# Shaping a nanobody against the ribonuclease P protein

The surface this nanobody covers on the ribonuclease P protein component of *Vibrio campbellii* runs from a short helix across neighboring strands and loops. It offers exposed aromatic and aliphatic side chains, bordered by polar and charged ones.

Target sequence: MNTYAFNRELRLLTPEHYQNVFQQAHRAGSPHFTIIARNNKLSHPRLGLAVPKKQIKTAVGRNRFKRLARESFRNNQHQLPNKDFVVIAKKSAQDLSNEELFKLFDKLWHRLSRPSRG

Starting nanobody: QVQLVESGGGMVQPGGSLRLSCAASGFTDETLSMSWVRRAPGKGPEWVSVILDFLGETSYADSVEGRFTISRDNAKNTLYLQMNSLKPEDTALYYCARYVLSDDSVRTYWGQGTQVTVSS

Modelled complex:
């Protein structure tokens, strides 16, 4: 089996972790969700999820989005830069199929992985 | 127009208590988090406490954990900071901040601050 684990080290665990990203973030946005990121001082990326109840009102919908976001992050973790990422869901994310969401995630991960021009 | 107004500051002796309030108005965007930040004389800003709206979880700086409690009243759109066992080093201008999702980015709004002075 050639899968990538999503363990505790790869998660934003505390409100402070999220707050640090919110203060100074690069972003890649879409109509359906936004990914914001901030450089960390670790040797790996980390993921946090913000799925507000006002955006996706059902628990089933929120859990589905979280699951897909974690799966996409897990599969990309070795290509992502050492940043803390927060995925912020919007209402229209629940209108997309799993395949459409994964394609959009891959696009935004790639956008956030580009090196600085210089 | 959005506005954050802090109140509840003042002078208190060491060991005393204060409760700060931050009343919000005019916000229509999704709130992601709210926090308290303080600036002591001659120092830069120091975060004190944060609450994440989407998780309902709170966190505190080590220097205040166990003494301060962040909370909110959603019906009154007001954020609180209960400060107990106050020390002279807690003397600072205390700001509330609200972080909202606006047009694919996180925008930060700040209040004007409320002064807390702890001295014998």

All structures and binding effects here are computed, and it would take experiments to confirm them. Residues are numbered sequentially along each chain, with no antibody scheme. Each variant is compared with the reference, the best design up to that point.

## 1. Position 32

The first variant puts isoleucine in place of Leu32, a CDR1 residue resting against the target's Phe22 and Ile88. It ranks far lower than the starting design.

Ile32 keeps Phe22 but loses Ile88, and the binder's Ser33 loses its hydrogen bond to target Gln19. New contacts elsewhere do not compensate. Branching closer to the backbone probably fits this spot poorly.

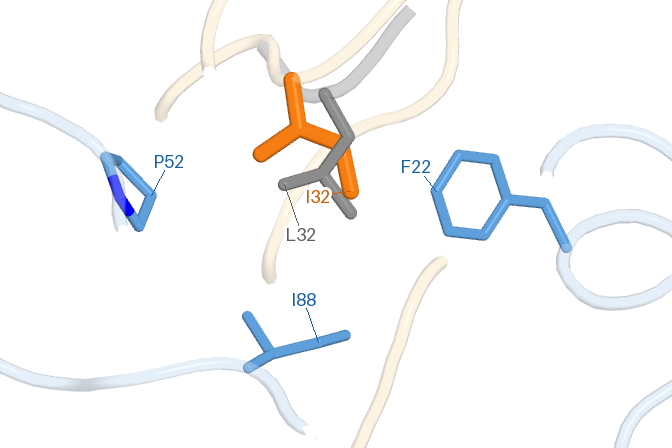
Isoleucine (orange) in place of Leu32 (gray), with target Phe22, Pro52 and Ile88 (blue). Each close-up shows one of several predicted models, with close polar atoms joined by dashes; some don't hold up in repeat predictions, and the text doesn't count them.

## 2. Positions 59, 99 and 105

Here leucine goes in place of Ser59, arginine in place of Tyr99 and isoleucine in place of Ser105. Ser59 touches target Pro15, and Ser105 grazes target Arg27. Tyr99 lies against the target's Gln19, Phe22 and Gln23, hydrogen bonding to Gln19.

The calculation strongly disfavors the combination and finds no reliable binding arrangement. Losing the tyrosine ring may matter, but the effects cannot be separated.

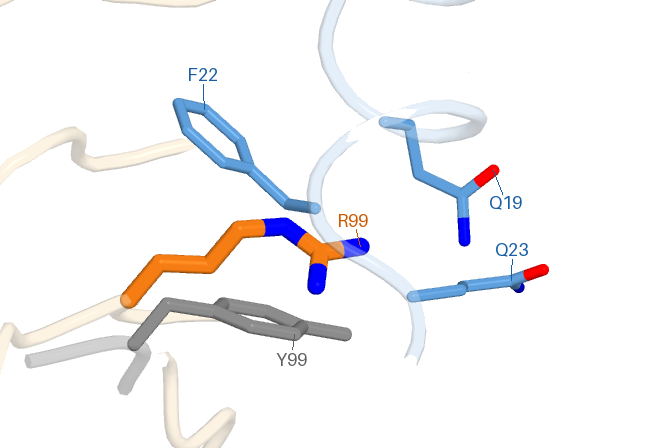
Arginine in place of Tyr99, with target Gln19, Phe22 and Gln23.

## 3. Position 105

This variant has glutamate in place of Ser105, the CDR3 residue that only just reaches target Arg27. The change is expected to enhance affinity, and the variant becomes the reference.

Glu105 lies along Arg27 and forms a salt bridge with it. The longer, negatively charged side chain appears to engage a positive charge that serine left largely unused.

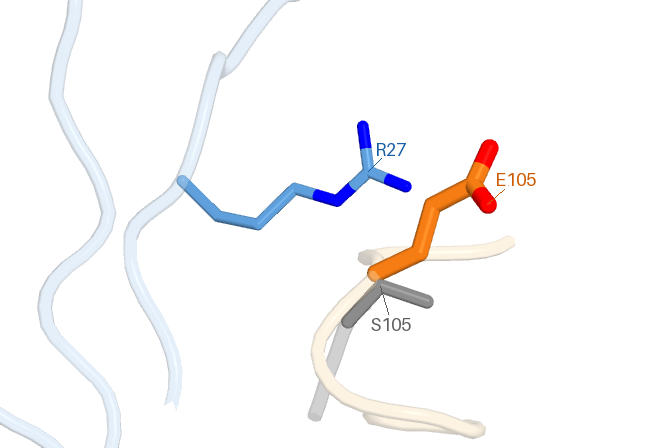
Glutamate in place of Ser105, with target Arg27.

## 4. Position 54

In CDR2, arginine goes in place of Phe54, whose ring sits among the target's Tyr18, Phe22 and Ala50. This is predicted to be highly deleterious.

No dependable model of the complex emerges. A charged side chain is probably costly to bury in this largely nonpolar patch.

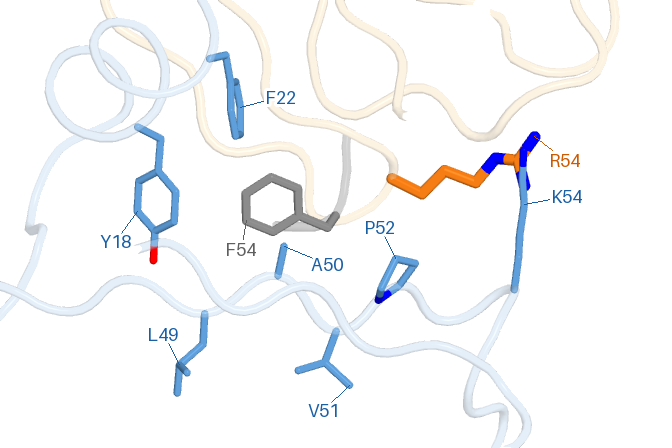
Arginine in place of Phe54, overlaid on the reference pose, with target residues including Tyr18, Phe22 and Ala50.

## 5. Position 99

Next comes leucine in place of Tyr99, the CDR3 residue covering Gln19, Phe22 and Gln23 on the target helix. The variant ranks far below the reference.

Its placement on the target is uncertain. Leucine lacks both the flat ring and the hydroxyl, so hydrophobicity alone seems insufficient here.

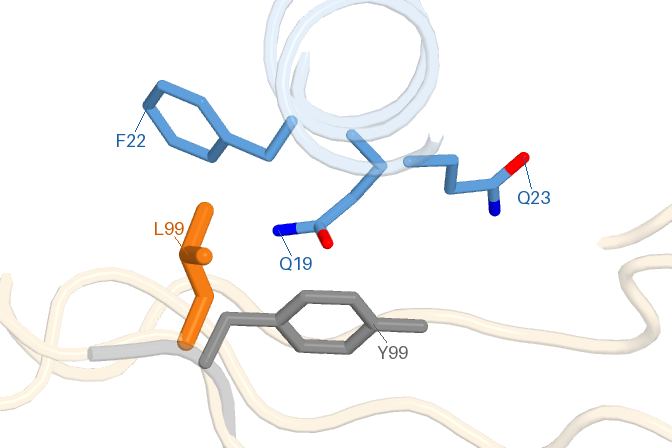
Leucine in place of Tyr99, beside target Gln19, Phe22 and Gln23.

## 6. Positions 32, 52 and 106

This variant combines phenylalanine in place of Leu32, asparagine in place of Leu52 and alanine in place of Val106. On the target, the old residues touch Phe22 and Ile88, Pro15 and Tyr18, and Phe22 and Ile36, respectively. The set is expected to reduce affinity sharply.

The complex cannot be modelled with confidence. Added bulk, added polarity and a shortened side chain could each disturb the nonpolar packing.

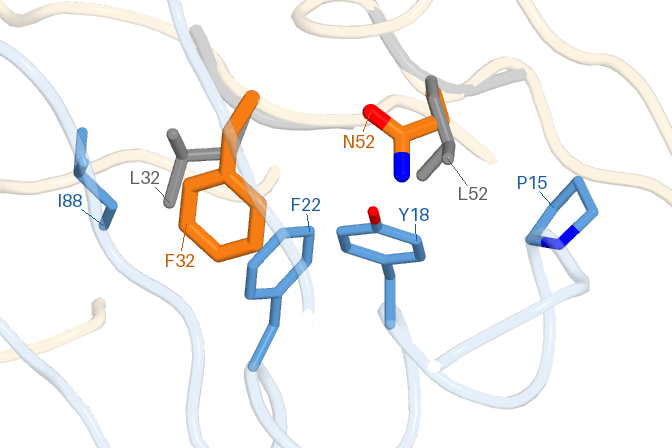
Phenylalanine in place of Leu32 and asparagine in place of Leu52, overlaid on the reference pose, with target Pro15, Tyr18, Phe22 and Ile88.

## 7. Positions 104 and 106

CDR3 takes glutamine in place of Asp104 and leucine in place of Val106. Asp104 touches target Gly29, hydrogen bonds to Thr34 and forms a salt bridge with Lys90; Val106 meets target Phe22 and Ile36. The calculation disfavors the pair.

Gln104 holds no lasting contact, Leu106 shifts to target Ile88, and binder Tyr99 loses Gln19 and Gln23. The missing charge is a plausible cause, though the larger leucine may contribute.

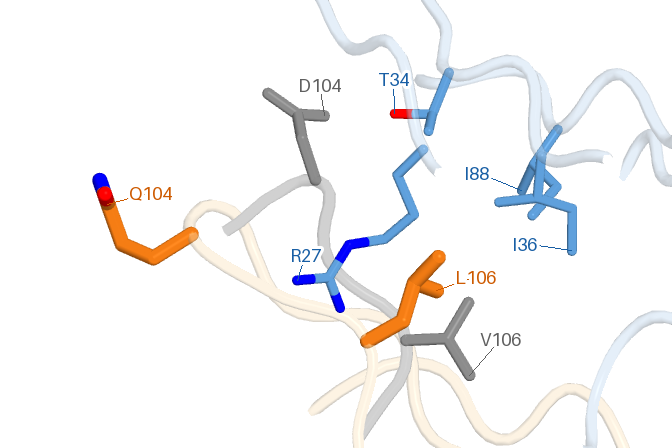
Glutamine in place of Asp104 and leucine in place of Val106, with the old binder overlaid on the new pose beside target Arg27, Thr34, Ile36 and Ile88.

## 8. Positions 32 and 106

Phenylalanine in place of Leu32 now accompanies isoleucine in place of Val106. Both old residues touch target Phe22, and they reach Ile88 and Ile36, respectively. The variant ranks far lower.

There is no trustworthy pose to inspect. Enlarging two side chains around the same target ring may crowd it.

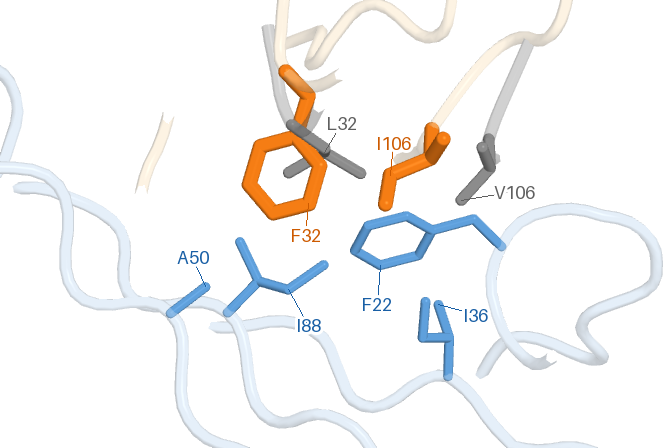
Isoleucine in place of Val106 and phenylalanine in place of Leu32, with target Phe22, Ile36, Ala50 and Ile88.

## 9. Positions 30 and 52

Aspartate goes in place of Glu30, which touches target Pro52 and hydrogen bonds to Gln55, and methionine in place of the binder's Leu52, which leans on target Pro15 and Tyr18. Together they are predicted to be deleterious.

Asp30 only brushes Gln55. Met52 adds target Gln19 and Phe22 to its contacts, but binder Ser33 loses Phe22 and binder Tyr99 loses its hydrogen bond. Methionine may be gaining ground at its neighbors' expense, or the shorter acid may be responsible.

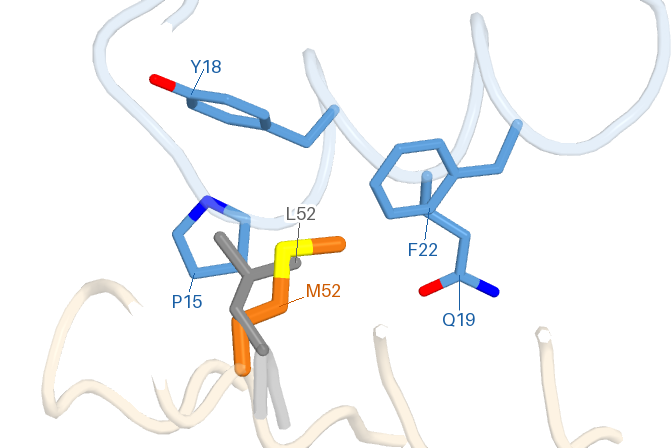
Methionine in place of Leu52, with target Pro15, Tyr18, Gln19 and Phe22.

## 10. Position 104

The only change is threonine in place of Asp104, the partner of target Gly29, Thr34 and Lys90. It is expected to reduce affinity.

Thr104 retains only Gly29. A new backbone hydrogen bond from binder Asp103 to Lys90 does not make up the difference, suggesting that the salt bridge and hydrogen bond of Asp104 are valuable.

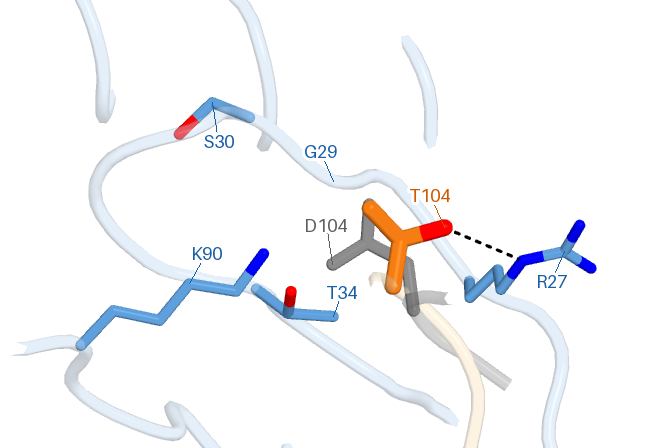
Threonine in place of Asp104, with target Arg27, Gly29, Ser30, Thr34 and Lys90.

## 11. Positions 58, 59 and 99

This variant carries arginine in place of Thr58, aspartate in place of Ser59 and methionine in place of Tyr99. Thr58 skims target Pro15, Ser59 rests on it, and Tyr99 covers target Gln19, Phe22 and Gln23. The result is strongly disfavored by the calculation.

Arg58 stays peripheral, while Asp59 brings a negative charge close to target Glu16. Met99 keeps tyrosine's neighbors without its ring or hydrogen bond. Charge repulsion and the missing ring could both contribute.

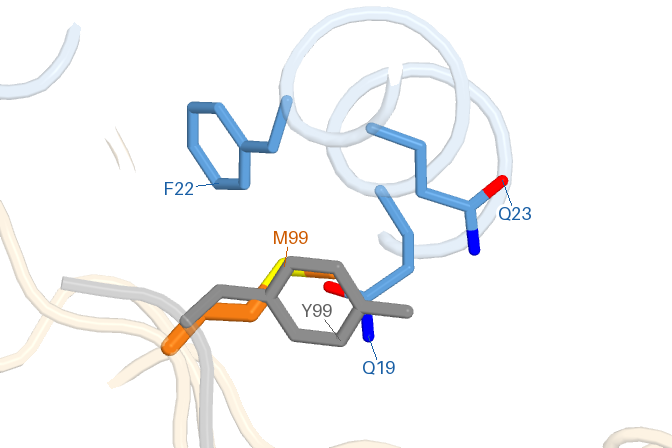
Methionine in place of Tyr99, with target Gln19, Phe22 and Gln23.

## 12. Positions 30 and 106

Isoleucine in place of Glu30 is paired with phenylalanine in place of Val106. The glutamate contacts target Pro52 and Gln55, and the valine target Phe22 and Ile36. This variant ranks lower.

Ile30 rests on Gln55. Phe106 meets target Arg27, Ile36 and Ile88 but leaves Phe22, while binder Tyr99 lets go of Gln19 and hydrogen bonds to the Phe22 backbone. The bulky ring may be shifting CDR3, although neither change is tested alone.

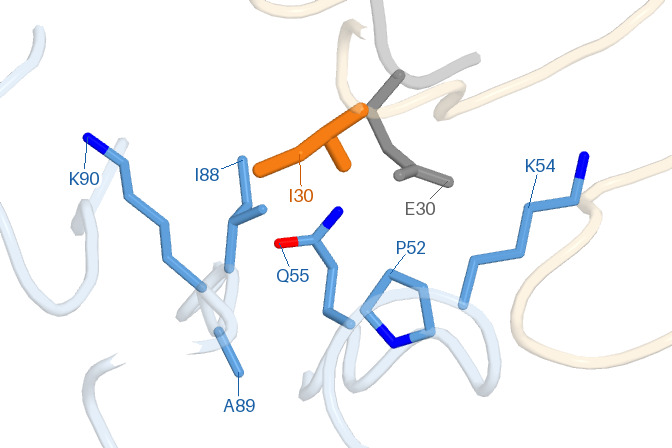
Isoleucine in place of Glu30, with target residues including Pro52, Gln55 and Ile88.

## 13. Positions 55 and 57

CDR2 receives threonine in place of Leu55 and methionine in place of Glu57. The old residues make only glancing contact with target Tyr18 and Pro15, respectively. The pair is predicted to be beneficial, and both changes enter the reference.

Met57 settles against Pro15, while Thr55 has no persistent partner. The gain may come from that packing, from removing an acid near target Glu16, or from replacing an underused hydrophobic side chain.

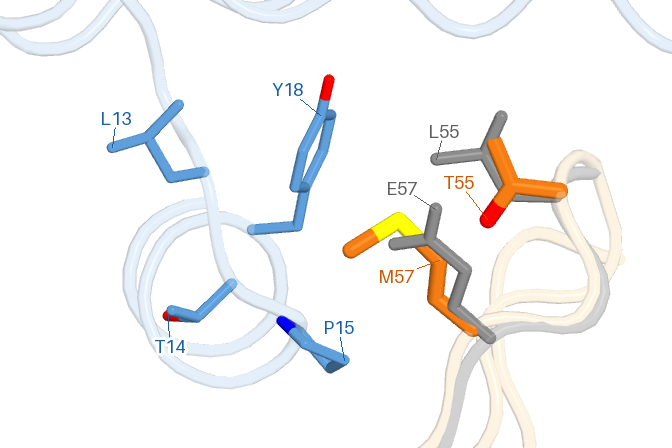
Methionine in place of Glu57 and threonine in place of Leu55, with target Leu13, Thr14, Pro15 and Tyr18.

## 14. Positions 30, 57 and 99

Here isoleucine goes in place of Glu30, arginine in place of Met57 and phenylalanine in place of Tyr99. On the target, the glutamate touches Pro52 and hydrogen bonds to Gln55, the methionine touches Pro15, and the tyrosine lies on the helix, hydrogen bonding to Gln19. The variant ranks higher and becomes the reference.

Ile30 contacts target Gln55 and Ile88, and Arg57 grazes target Leu13 and Pro15. Phe99 still covers Gln19, Phe22 and Gln23, suggesting that the ring matters more than the hydroxyl. Binder Leu101 and Val106 pick up target Thr34 and Ile36, respectively. Better nonpolar packing may explain the gain, but no single change can take the credit.

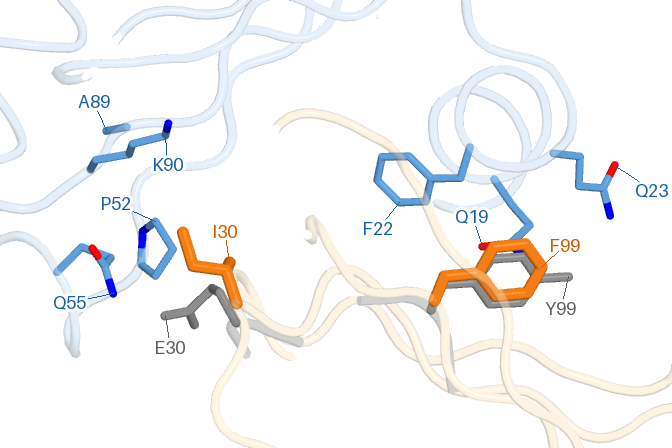
Phenylalanine in place of Tyr99 and isoleucine in place of Glu30, with target residues including Gln19, Phe22, Gln23 and Gln55.

## 15. Positions 30, 35 and 104

The changes are tyrosine in place of Ile30, arginine in place of Ser35 and glutamate in place of Asp104. Ile30 touches target Gln55 and Ile88, and Ser35 brushes target Gln19. Asp104 engages target Gly29, Thr34 and Lys90, and has a backbone hydrogen bond to Arg27. The combination is expected to reduce affinity greatly.

No convincing pose is found. All three side chains grow, so crowding is plausible even though position 104 keeps its charge.

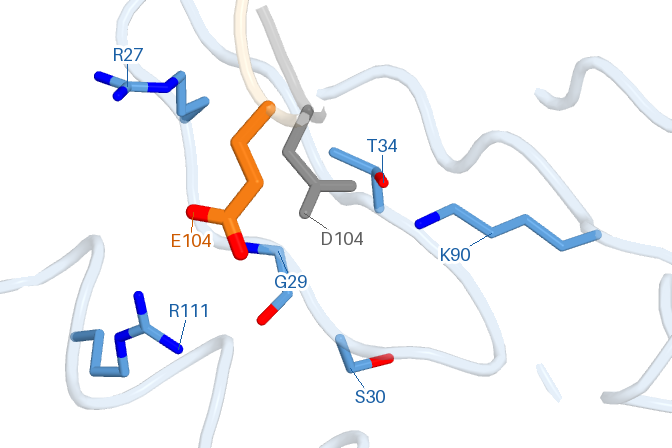
Glutamate in place of Asp104, overlaid on the reference pose, with target residues including Arg27, Thr34 and Lys90.

## 16. Positions 59 and 104

Leucine goes in place of both Ser59, which touches target Pro15, and Asp104, with its polar links to target Arg27, Thr34 and Lys90. The calculation strongly disfavors this variant.

The binding geometry is unresolved. Leucine can supply neither aspartate's salt bridge nor its side-chain hydrogen bond, a likely cost, though Leu59 may add its own.

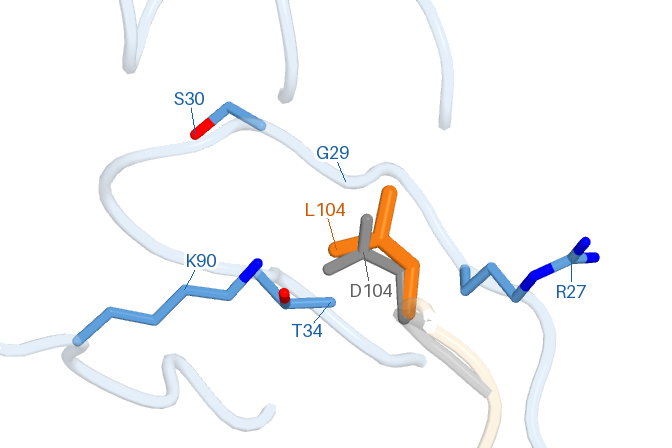
Leucine in place of Asp104, overlaid on the reference pose, with target residues including Gly29, Thr34 and Lys90.

## 17. Position 58

This variant has phenylalanine in place of Thr58, which scarcely reaches target Pro15. The change is predicted to be roughly neutral, and the reference keeps threonine.

Phe58 makes equally slight contact, and the binder's framework Trp47 loses touch with target Glu16. Position 58 probably lies too far toward the edge for a ring to help.

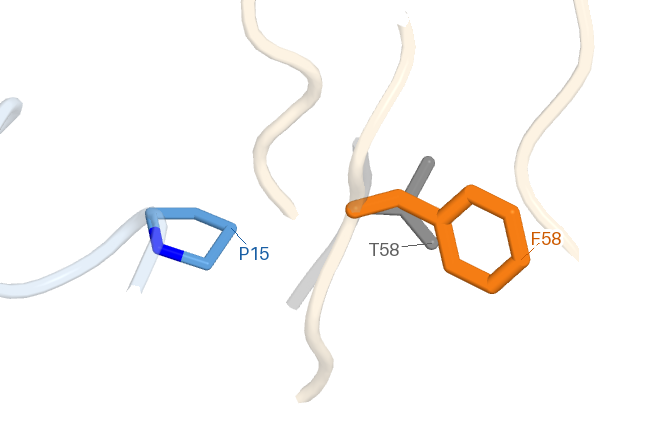
Phenylalanine in place of Thr58, with target Pro15.

## What this target wants from a binder

The best design is variant 14, which ranks far higher than the start and carries Ile30, Thr55, Arg57, Phe99 and Glu105.

Final nanobody: QVQLVESGGGMVQPGGSLRLSCAASGFTDITLSMSWVRRAPGKGPEWVSVILDFTGRTSYADSVEGRFTISRDNAKNTLYLQMNSLKPEDTALYYCARFVLSDDEVRTYWGQGTQVTVSS

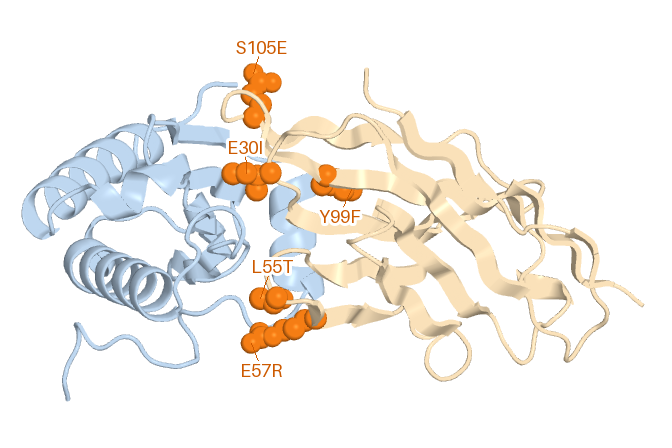
The final complex, with the target pale blue, the binder pale orange and side chains that differ from the start as orange spheres.

The predictions favor a closely fitted nonpolar cover around the target's Tyr18, Phe22 and Ile88. On the binder, that means aromatic rings at 54 and 99, leucines at 32 and 52, and a compact valine at 106, with Ile30 and Leu101 also reaching Ile88. The evidence at 30, 52 and 106 comes only from combined changes, and 101 is never varied.

Beside this core, the predictions favor two acids in CDR3: aspartate at 104 for target Thr34 and Lys90, and glutamate at 105 for target Arg27. Binder positions 55, 57 and 58 appear more tolerant.

The calculations argue against arginine at 54, isoleucine at 32, a nonaromatic residue at 99 and the loss of Asp104. More tentatively, they disfavor extra bulk at 32 or 106 and a negative charge at 59, next to the target's Glu16.